Scientist: The target is a YlxR domain-containing protein from Micrococcaceae, possibly just one domain of it. Its sequence is: MNSVRPAAGSGHVPQRTCIGCRKKDDQAALMRLALDSGDGMNAVLVDESRRMSGRGAWLHPDAACFATAVKRRAFGRAFRAQADPSAVAQWFEAQEAGPARNPLETVQPESGSEI

The starting design is a 94-residue minibinder: NIIRRLDREIERALGISEEQLNELVMDITEGLPLESFTQENMIFFLRALLRAARGEDPEAVPRPPGMSRAMRRRLIRNIRRRLRRFLRRLRRQQ

Co-folded model of the target and the binder:
Amino acid sequence: MNSVRPAAGSGHVPQRTCIGCRKKDDQAALMRLALDSGDGMNAVLVDESRRMSGRGAWLHPDAACFATAVKRRAFGRAFRAQADPSAVAQWFEAQEAGPARNPLETVQPESGSEI
Amino acid sequence: NIIRRLDREIERALGISEEQLNELVMDITEGLPLESFTQENMIFFLRALLRAARGEDPEAVPRPPGMSRAMRRRLIRNIRRRLRRFLRRLRRQQ
Repeated sequence: MNSVRPAAGSGHVPQRTCIGCRKKDDQAALMRLALDSGDGMNAVLVDESRRMSGRGAWLHPDAACFATAVKRRAFGRAFRAQADPSAVAQWFEAQEAGPARNPLETVQPESGSEI
Repeated sequence: NIIRRLDREIERALGISEEQLNELVMDITEGLPLESFTQENMIFFLRALLRAARGEDPEAVPRPPGMSRAMRRRLIRNIRRRLRRFLRRLRRQQ
């Protein structure tokens, strides 16, 4: 069986625009964000399974793209509603904190600009 | 709901997909201080965009109470400027 990856140019692969950097990329390279419909708080959640209903937005899994999206107020514009990205911020902080901020493995206590 | 209806009407008026409308909306609203994303502000924006998409005057849509006159002027200017660029790009793809 020939394991052929999709051709470069990827006209058949779904393309989405990152709401942070606004560059197009394959859907597989982006994470889906969706609004939590459960309690009326309009929380933006990382939809890891891509099974949440409703309008989606797409973001590179890159803290810089998230920071740009916050700075440019992209979440409310993308969802056409008030949207609280706090849970997405926490998702990124958890990714950063796990490998880089373990106090038992860090050479010294961190404060200030070392994050 | 009214926002979904307006989205679909704009898509129909321009002959574009949901994805293309999302890109257009993000382009028009870039850099604008839409600090309060109330339903009223979004309805105003989409109604203004729909009028422009139909070749009508977007300034005919009344300003919502929470939107400053300066922000309204910038938004309408951006609608006109970015929609014109978008339509030119769309025509080239035909």

Where does it sit?

Colleague: On an arginine-rich surface that includes the target's strand residues Arg16, Thr17, Arg22 and Lys24, a helical stretch from Arg72 to Ala78, and loops carrying Arg55, Arg80 and Gln82. All structures and binding outcomes here are computer predictions, not measurements.

Scientist: The first step puts lysine in place of Glu23, in the binder's second helix. The glutamate hydrogen-bonds to target Thr17 and forms a salt bridge with Lys24. How does predicted binding change?

Colleague: It stays about as it is. The lysine only grazes the target, so those bonds seem dispensable. We keep the starting design.

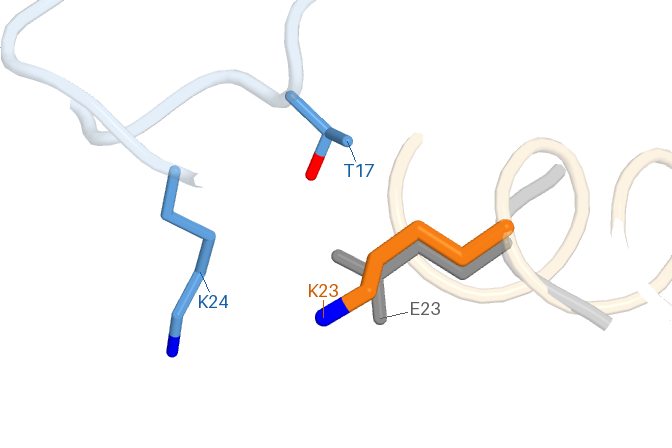
Lysine in place of Glu23 near Thr17 and Lys24, with the old side chain gray, the new one orange and target residues blue. Only one of the repeated predictions is pictured each time, with dashes for its possible hydrogen bonds; the text counts only contacts that most of the models share.

Scientist: Next come isoleucine in place of Glu23 and methionine in place of Glu30, a loop residue paired with target Arg22, Arg72 and Arg77. Do they hurt binding?

Colleague: Yes, predicted binding suffers. Ile23 rests against the target's Thr17, while Met30 hardly reaches the arginines. Losing that charge pairing is a plausible cause, but the two mutations can't be separated.

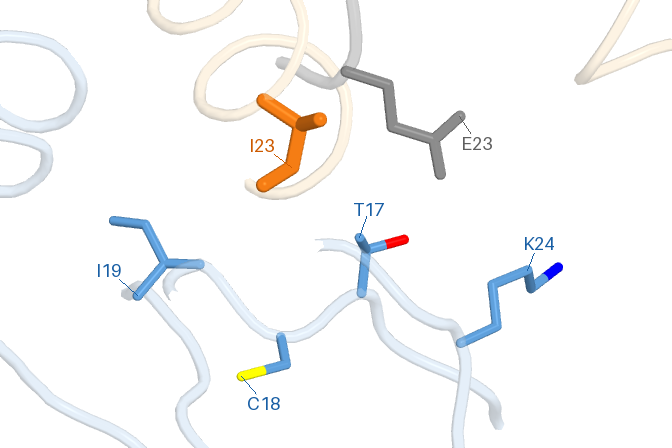
Isoleucine in place of Glu23, with target Thr17, Ile19 and Lys24.

Scientist: Asp7, in the binder's first helix, forms salt bridges with target Arg55 and Arg80. Does glutamate in place of Asp7 sacrifice strength?

Colleague: No, predicted strength improves. Glu7 keeps those bridges, and the binder's Arg4 now lies against Arg55 despite their like charges. The longer side chain may reach the arginines more comfortably. This becomes the best design so far.

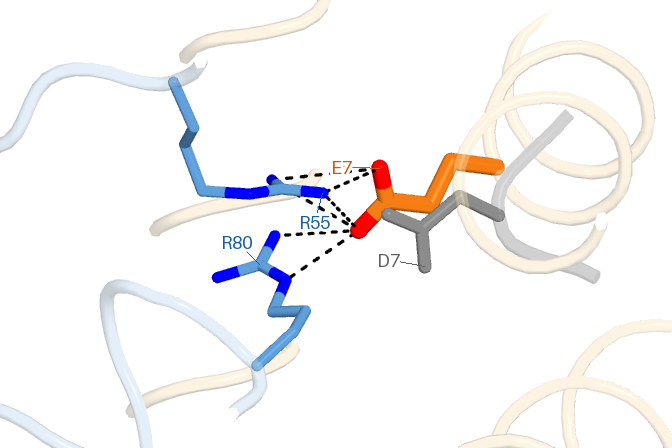
Glutamate in place of Asp7, with target Arg55 and Arg80.

Scientist: Does proline in place of Glu35, a loop residue that just brushes target Gln82, give better affinity than that design?

Colleague: No, predicted affinity is about equal. Pro35 makes no lasting contact, though the binder's Phe37 gains contact with target Gly76 and Gln82. There was probably little to lose here, and we keep the glutamate.

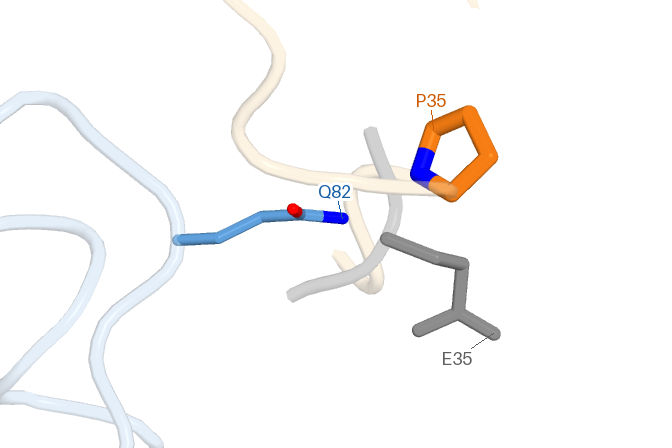
Proline in place of Glu35, with target Gln82.

Scientist: The binder's Met26, in the second helix, nestles against target Ile19, Ala74, Arg77 and Ala78, and its Met42, in the third, against Arg80. Is binding lost with tyrosine in place of both?

Colleague: Yes, predicted binding falls sharply. No reliable bound arrangement emerges, so there are no new contacts to read. A rigid ring may not fit where flexible methionine does, but either mutation could be responsible.

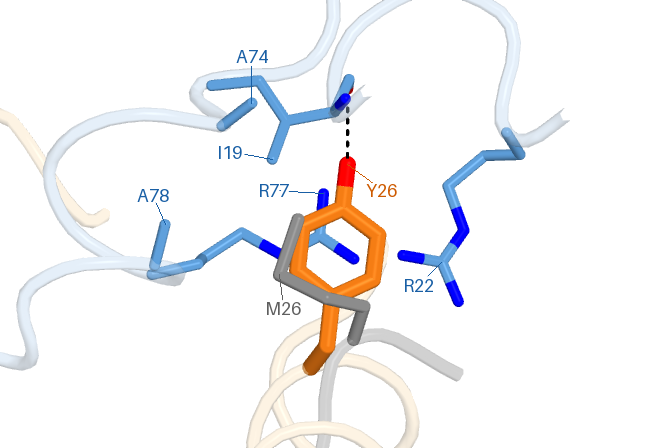
Tyrosine in place of Met26, with target Ile19, Ala74, Arg77 and Ala78.

Scientist: What does aspartate in place of Glu30 do to binding, given the glutamate's bridges to target Arg22, Arg72 and Arg77?

Colleague: It leaves predicted binding about the same. Asp30 holds Arg72 and Arg77 but lets go of Arg22, suggesting that a shorter acid suffices. Glu30 stays.

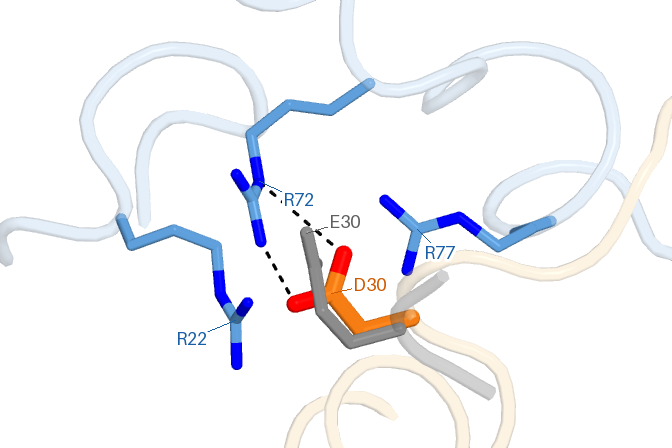
Aspartate in place of Glu30, with target Arg22, Arg72 and Arg77.

Scientist: Does proline in place of Glu30, facing those same arginines, hurt?

Colleague: Yes, it hurts predicted binding. Pro30 scarcely meets target Arg77, and a new bridge from the binder's Asp27 to Arg22 doesn't make up the loss. Since aspartate is tolerated, the charge probably matters, though proline also constrains the backbone.

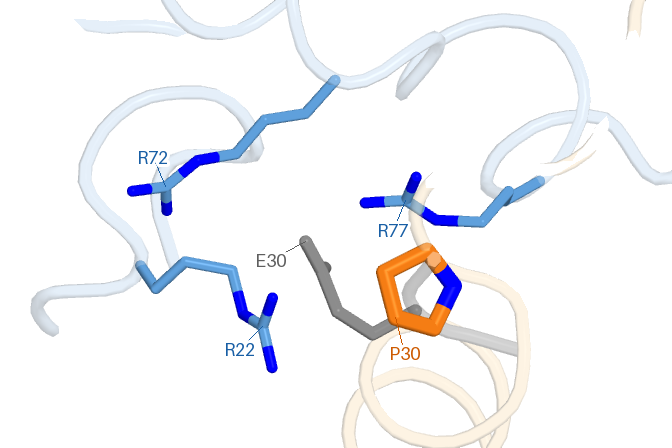
Proline in place of Glu30, with target Arg22, Arg72 and Arg77.

Scientist: Now glutamate in place of Met26, which packs among target Ile19, Ala74, Arg77 and Ala78. Is strength sacrificed?

Colleague: Yes, a great deal of predicted strength. Glu26 forms a salt bridge with Arg77 but loses the isoleucine and alanines, along with the backbone hydrogen bond to Arg77. Even on a positive surface, this patch apparently needs nonpolar packing.

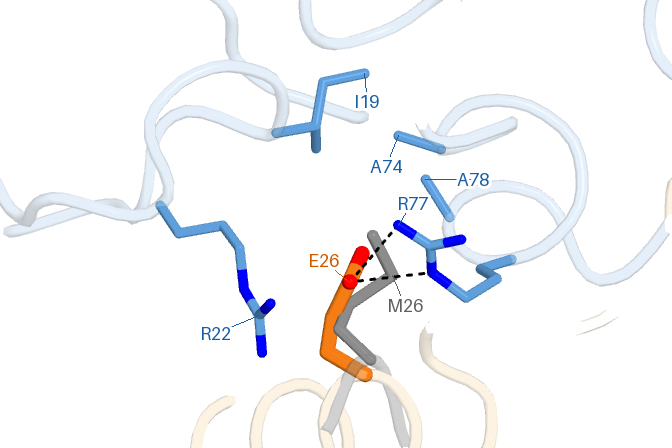
Glutamate in place of Met26, with target Ile19, Ala74, Arg77 and Ala78.

Scientist: Take tryptophan in place of Asn22, which hydrogen-bonds from the second helix to target Arg80, with asparagine in place of Pro33, a loop residue skimming target Arg73. Do they beat the best design so far on affinity?

Colleague: No, predicted affinity is far poorer. Trp22 lies against target Thr17, Ile19 and Ala78, and Asn33 hydrogen-bonds to Arg73. The lost bond to Arg80 or the ring's bulk may outweigh these gains, though Asn33 could contribute too.

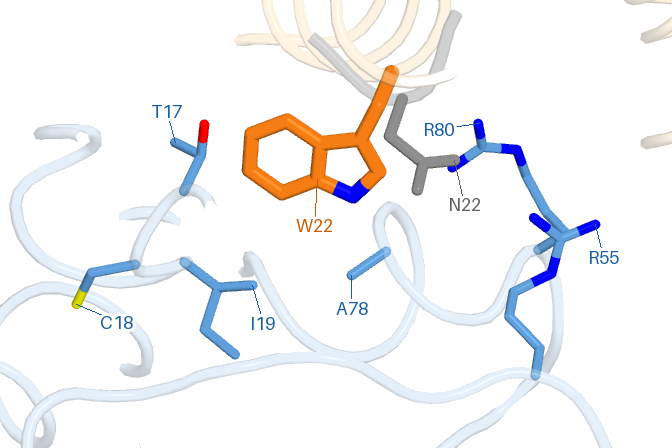
Tryptophan in place of Asn22, with target Thr17, Ile19, Ala78 and Arg80.

Scientist: Is binding lost with tyrosine in place of Asn22, that same partner of Arg80, as the only mutation?

Colleague: Yes, predicted binding drops steeply. Tyr22 touches target Ala78 but makes no bond to Arg80, and the binder's Glu19 loses its hold on the backbone of target Thr17. Both aromatic results suggest this spot suits a small polar side chain.

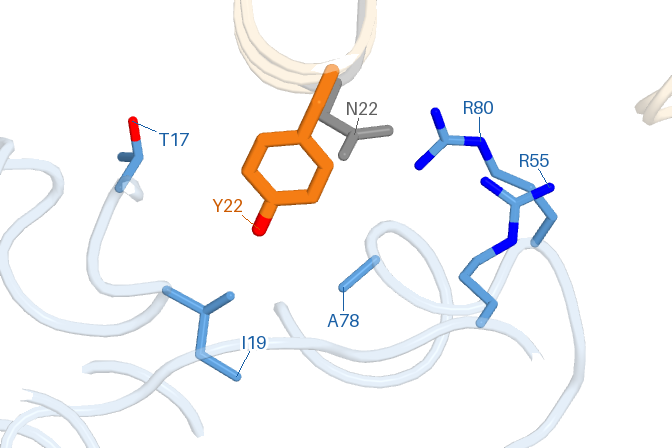
Tyrosine in place of Asn22, with target Thr17, Ala78 and Arg80.

Scientist: Next are proline in place of Glu7, which bridges target Arg55 and Arg80, and aspartate in place of Glu35, at the edge of target Gln82. How does binding respond?

Colleague: Predicted binding erodes badly. Pro7 touches Arg80 without any salt bridge, and Asp35 has no stable partner. I suspect the proline, which removes a charge and can distort a helix, but this step doesn't isolate it.

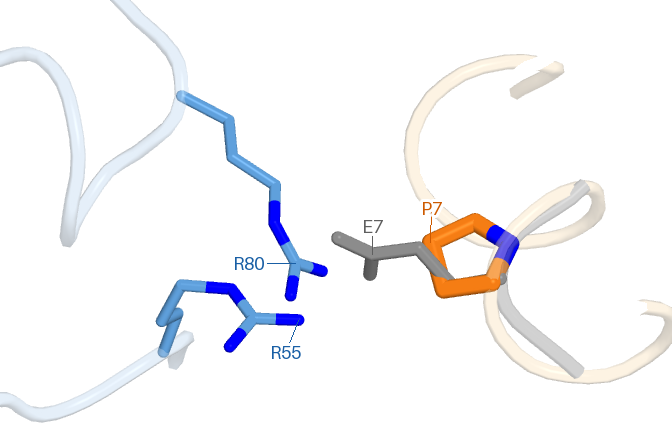
Proline in place of Glu7, with target Arg55 and Arg80.

Scientist: Does tyrosine in place of Glu35, with its faint contact to target Gln82, hurt?

Colleague: No, predicted binding is essentially unchanged. Like proline and aspartate, tyrosine finds no consistent contact, so this side chain probably matters little. We don't carry it forward.

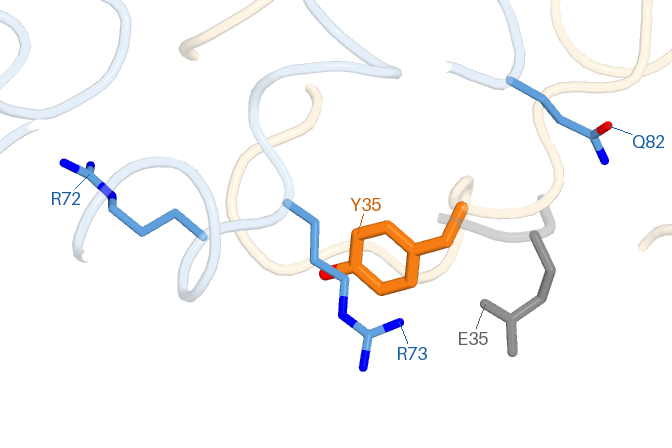
Tyrosine in place of Glu35, with target Arg72, Arg73 and Gln82.

Scientist: Does arginine in place of Met26, on the patch around target Ile19 and Ala78, cost strength?

Colleague: Yes, the predicted cost is large. Arg26 leaves the patch and sits against the like-charged target Arg22, while the binder's Glu30 loses its bridges to Arg72 and Arg77. With either charge faring so poorly, the lost nonpolar packing is the likely common cause.

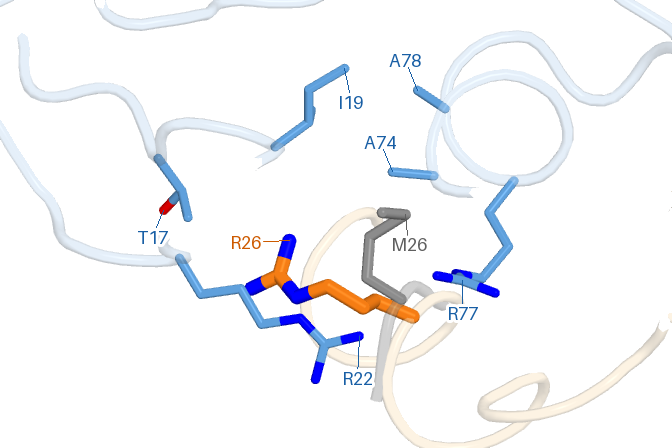
Arginine in place of Met26, with target Ile19, Arg22, Arg77 and Ala78.

Scientist: The binder's Glu19, in the second helix, pairs with target Arg16 and bonds to the backbone of Thr17. Its Leu34, in the loop, grazes target Arg73. Do aspartate in place of Glu19 and isoleucine in place of Leu34 raise affinity?

Colleague: No, expected affinity is about level. Asp19 hydrogen-bonds to Thr17 but gives up Arg16, and Ile34 remains at the fringe. The Arg16 bridge seems to add little. Neither mutation is kept.

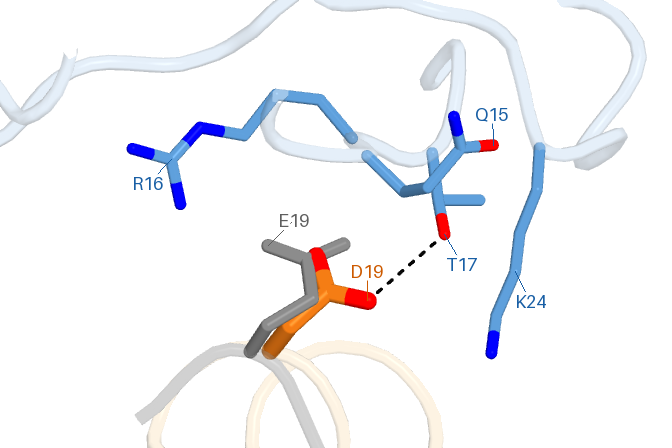
Aspartate in place of Glu19, with target Arg16 and Thr17.

Scientist: Is binding lost with leucine in place of Glu23, the partner of target Thr17 and Lys24, plus valine in place of Thr38, a loop residue with no regular target contact?

Colleague: Yes, predicted binding declines greatly. Leu23 leans on Thr17, Val38 still has no partner, and the binder's Arg4 stops packing against target Arg55. The contacts don't explain so large a drop, especially as lysine at position 23 is tolerated.

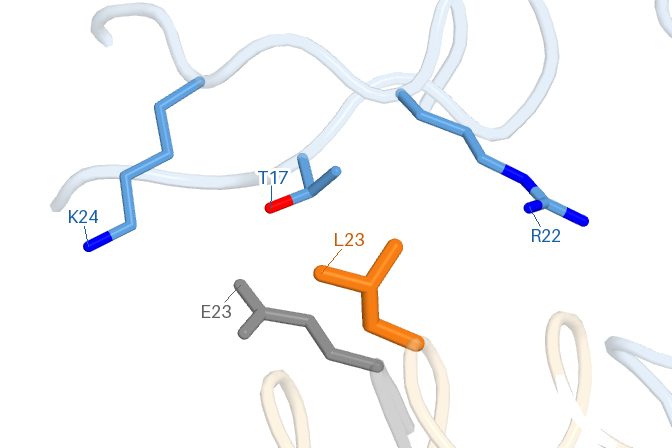
Leucine in place of Glu23, with target Thr17, Arg22 and Lys24.

Scientist: Consider glutamate in place of Leu34, which hardly touches target Arg73, and leucine in place of Phe37, a loop residue resting on target Arg77. What happens to binding?

Colleague: Predicted binding gets a boost. Glu34 packs against the target's Gln82, with a backbone hydrogen bond there and another to the backbone of Ala83. Leu37 fits against Gly76, Arg77 and Gln82, and pairs backbone to backbone with Gln82. The two loops seem to fit together more closely, though neither mutation can take the credit alone. Both join Glu7 in the best design so far.

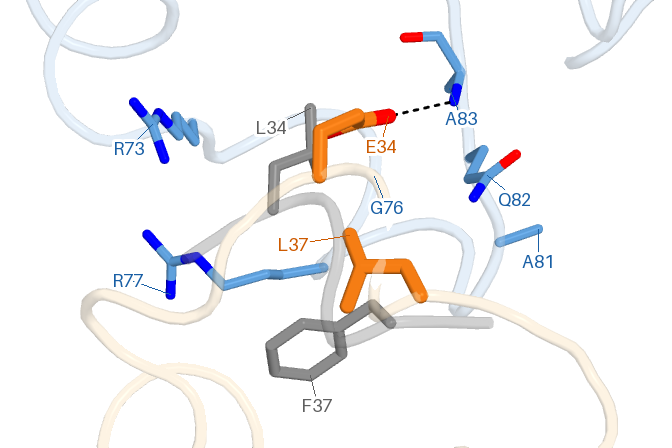
Glutamate in place of Leu34 and leucine in place of Phe37, with target Gly76, Arg77, Gln82 and Ala83.

Scientist: From there, we put isoleucine in place of Glu23, bonded to target Thr17 and Lys24, and arginine in place of Glu34, bonded to target Gln82 and Ala83. Does that hurt?

Colleague: Yes, it weakens predicted binding. Both new side chains barely reach the target, and the binder's Glu35 loses a backbone bond to Gln82. An arginine on this positive surface may loosen the loop, but Ile23 could share the blame.

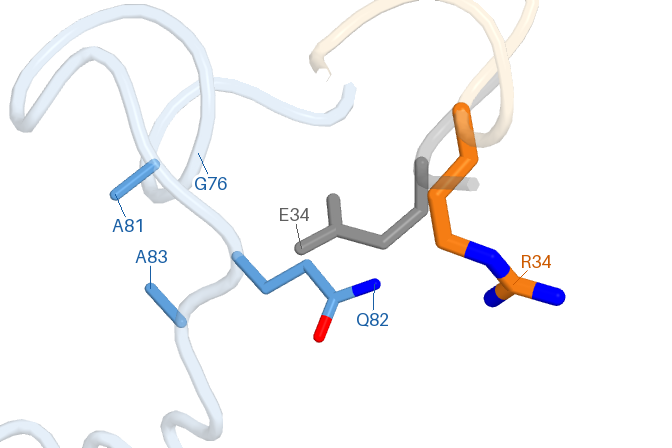
Arginine in place of Glu34, with target Ala81, Gln82 and Ala83.

Scientist: Does serine in place of Glu23, again the partner of target Thr17 and Lys24, give up strength?

Colleague: No, predicted strength is preserved. Ser23 only brushes Thr17, which again suggests the glutamate's bonds are optional. The position may simply prefer polar residues, although isoleucine and leucine appear only alongside other mutations. Glu23 stays.

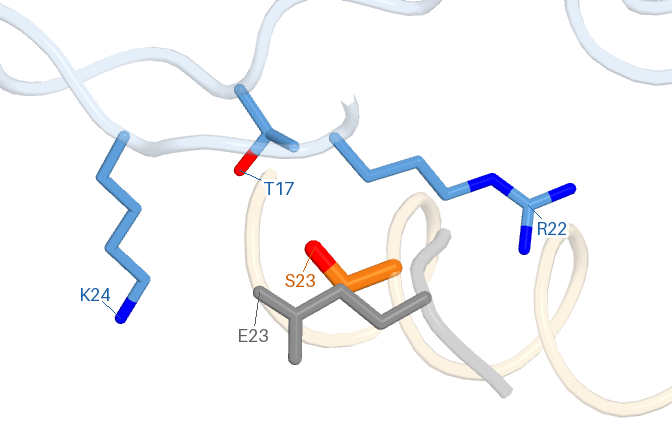
Serine in place of Glu23, with target Thr17, Arg22 and Lys24.

Scientist: Here Glu19 bonds to the backbone of target Thr17, and Leu37 lies against target Gly76, Arg77 and Gln82. Do lysine in place of Glu19 and valine in place of Leu37 improve affinity?

Colleague: No, predicted affinity is much the same. Lys19 sits against target Arg16 despite the like charge. Val37 contacts Gly76, Arg77 and Ala81 and retains the backbone pairing with Gln82, which may be why the loop tolerates it. Neither is adopted.

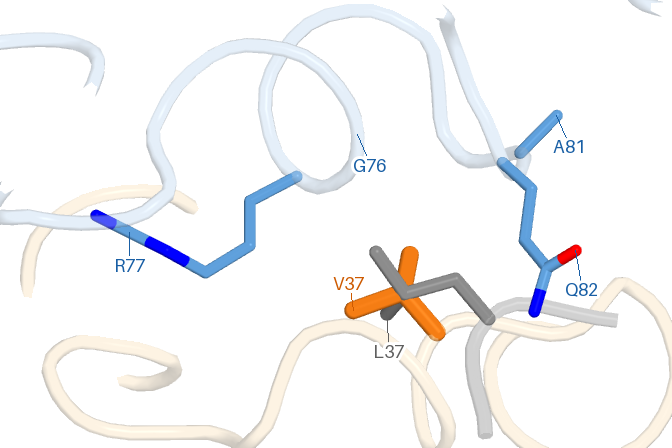
Valine in place of Leu37, with target Gly76, Arg77, Ala81 and Gln82.

Scientist: Which design comes out best overall?

Colleague: The one with glutamate in place of Asp7, glutamate in place of Leu34 and leucine in place of Phe37. It is predicted to bind far better than the start, with a confidently modelled interface. Its sequence is: NIIRRLEREIERALGISEEQLNELVMDITEGLPEESLTQENMIFFLRALLRAARGEDPEAVPRPPGMSRAMRRRLIRNIRRRLRRFLRRLRRQQ

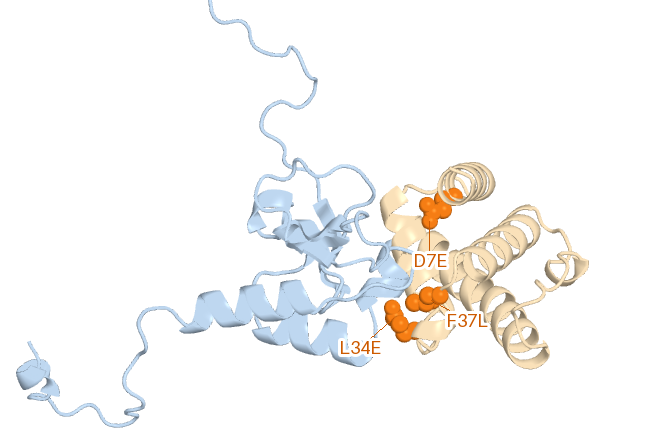
The final complex, with the target pale blue, the binder pale orange and the side chains that differ from the start as orange spheres.

Scientist: So what does this target want from a binder?

Colleague: The predictions favor well-placed acids around a nonpolar anchor. That anchor is the binder's Met26, against target Ala74, Arg77 and Ala78. Position 7 does best with glutamate reaching target Arg55 and Arg80, and position 30 takes either acid to meet Arg72 and Arg77. Position 22 favors its small, polar asparagine, bonded to Arg80. In the loop, glutamate at 34 together with leucine at 37 is favored against the target's Gly76 and Gln82, and valine at 37 appears acceptable. Positions 19 and 35 look tolerant, as does 23 for polar residues.

The predictions argue against a charge at binder position 26, an aromatic ring at 22 and proline at 30. Proline at 7, tyrosine at 26 or 42, arginine at 34 and greasy side chains at 23 are also suspect, though each appears only in a pair of mutations.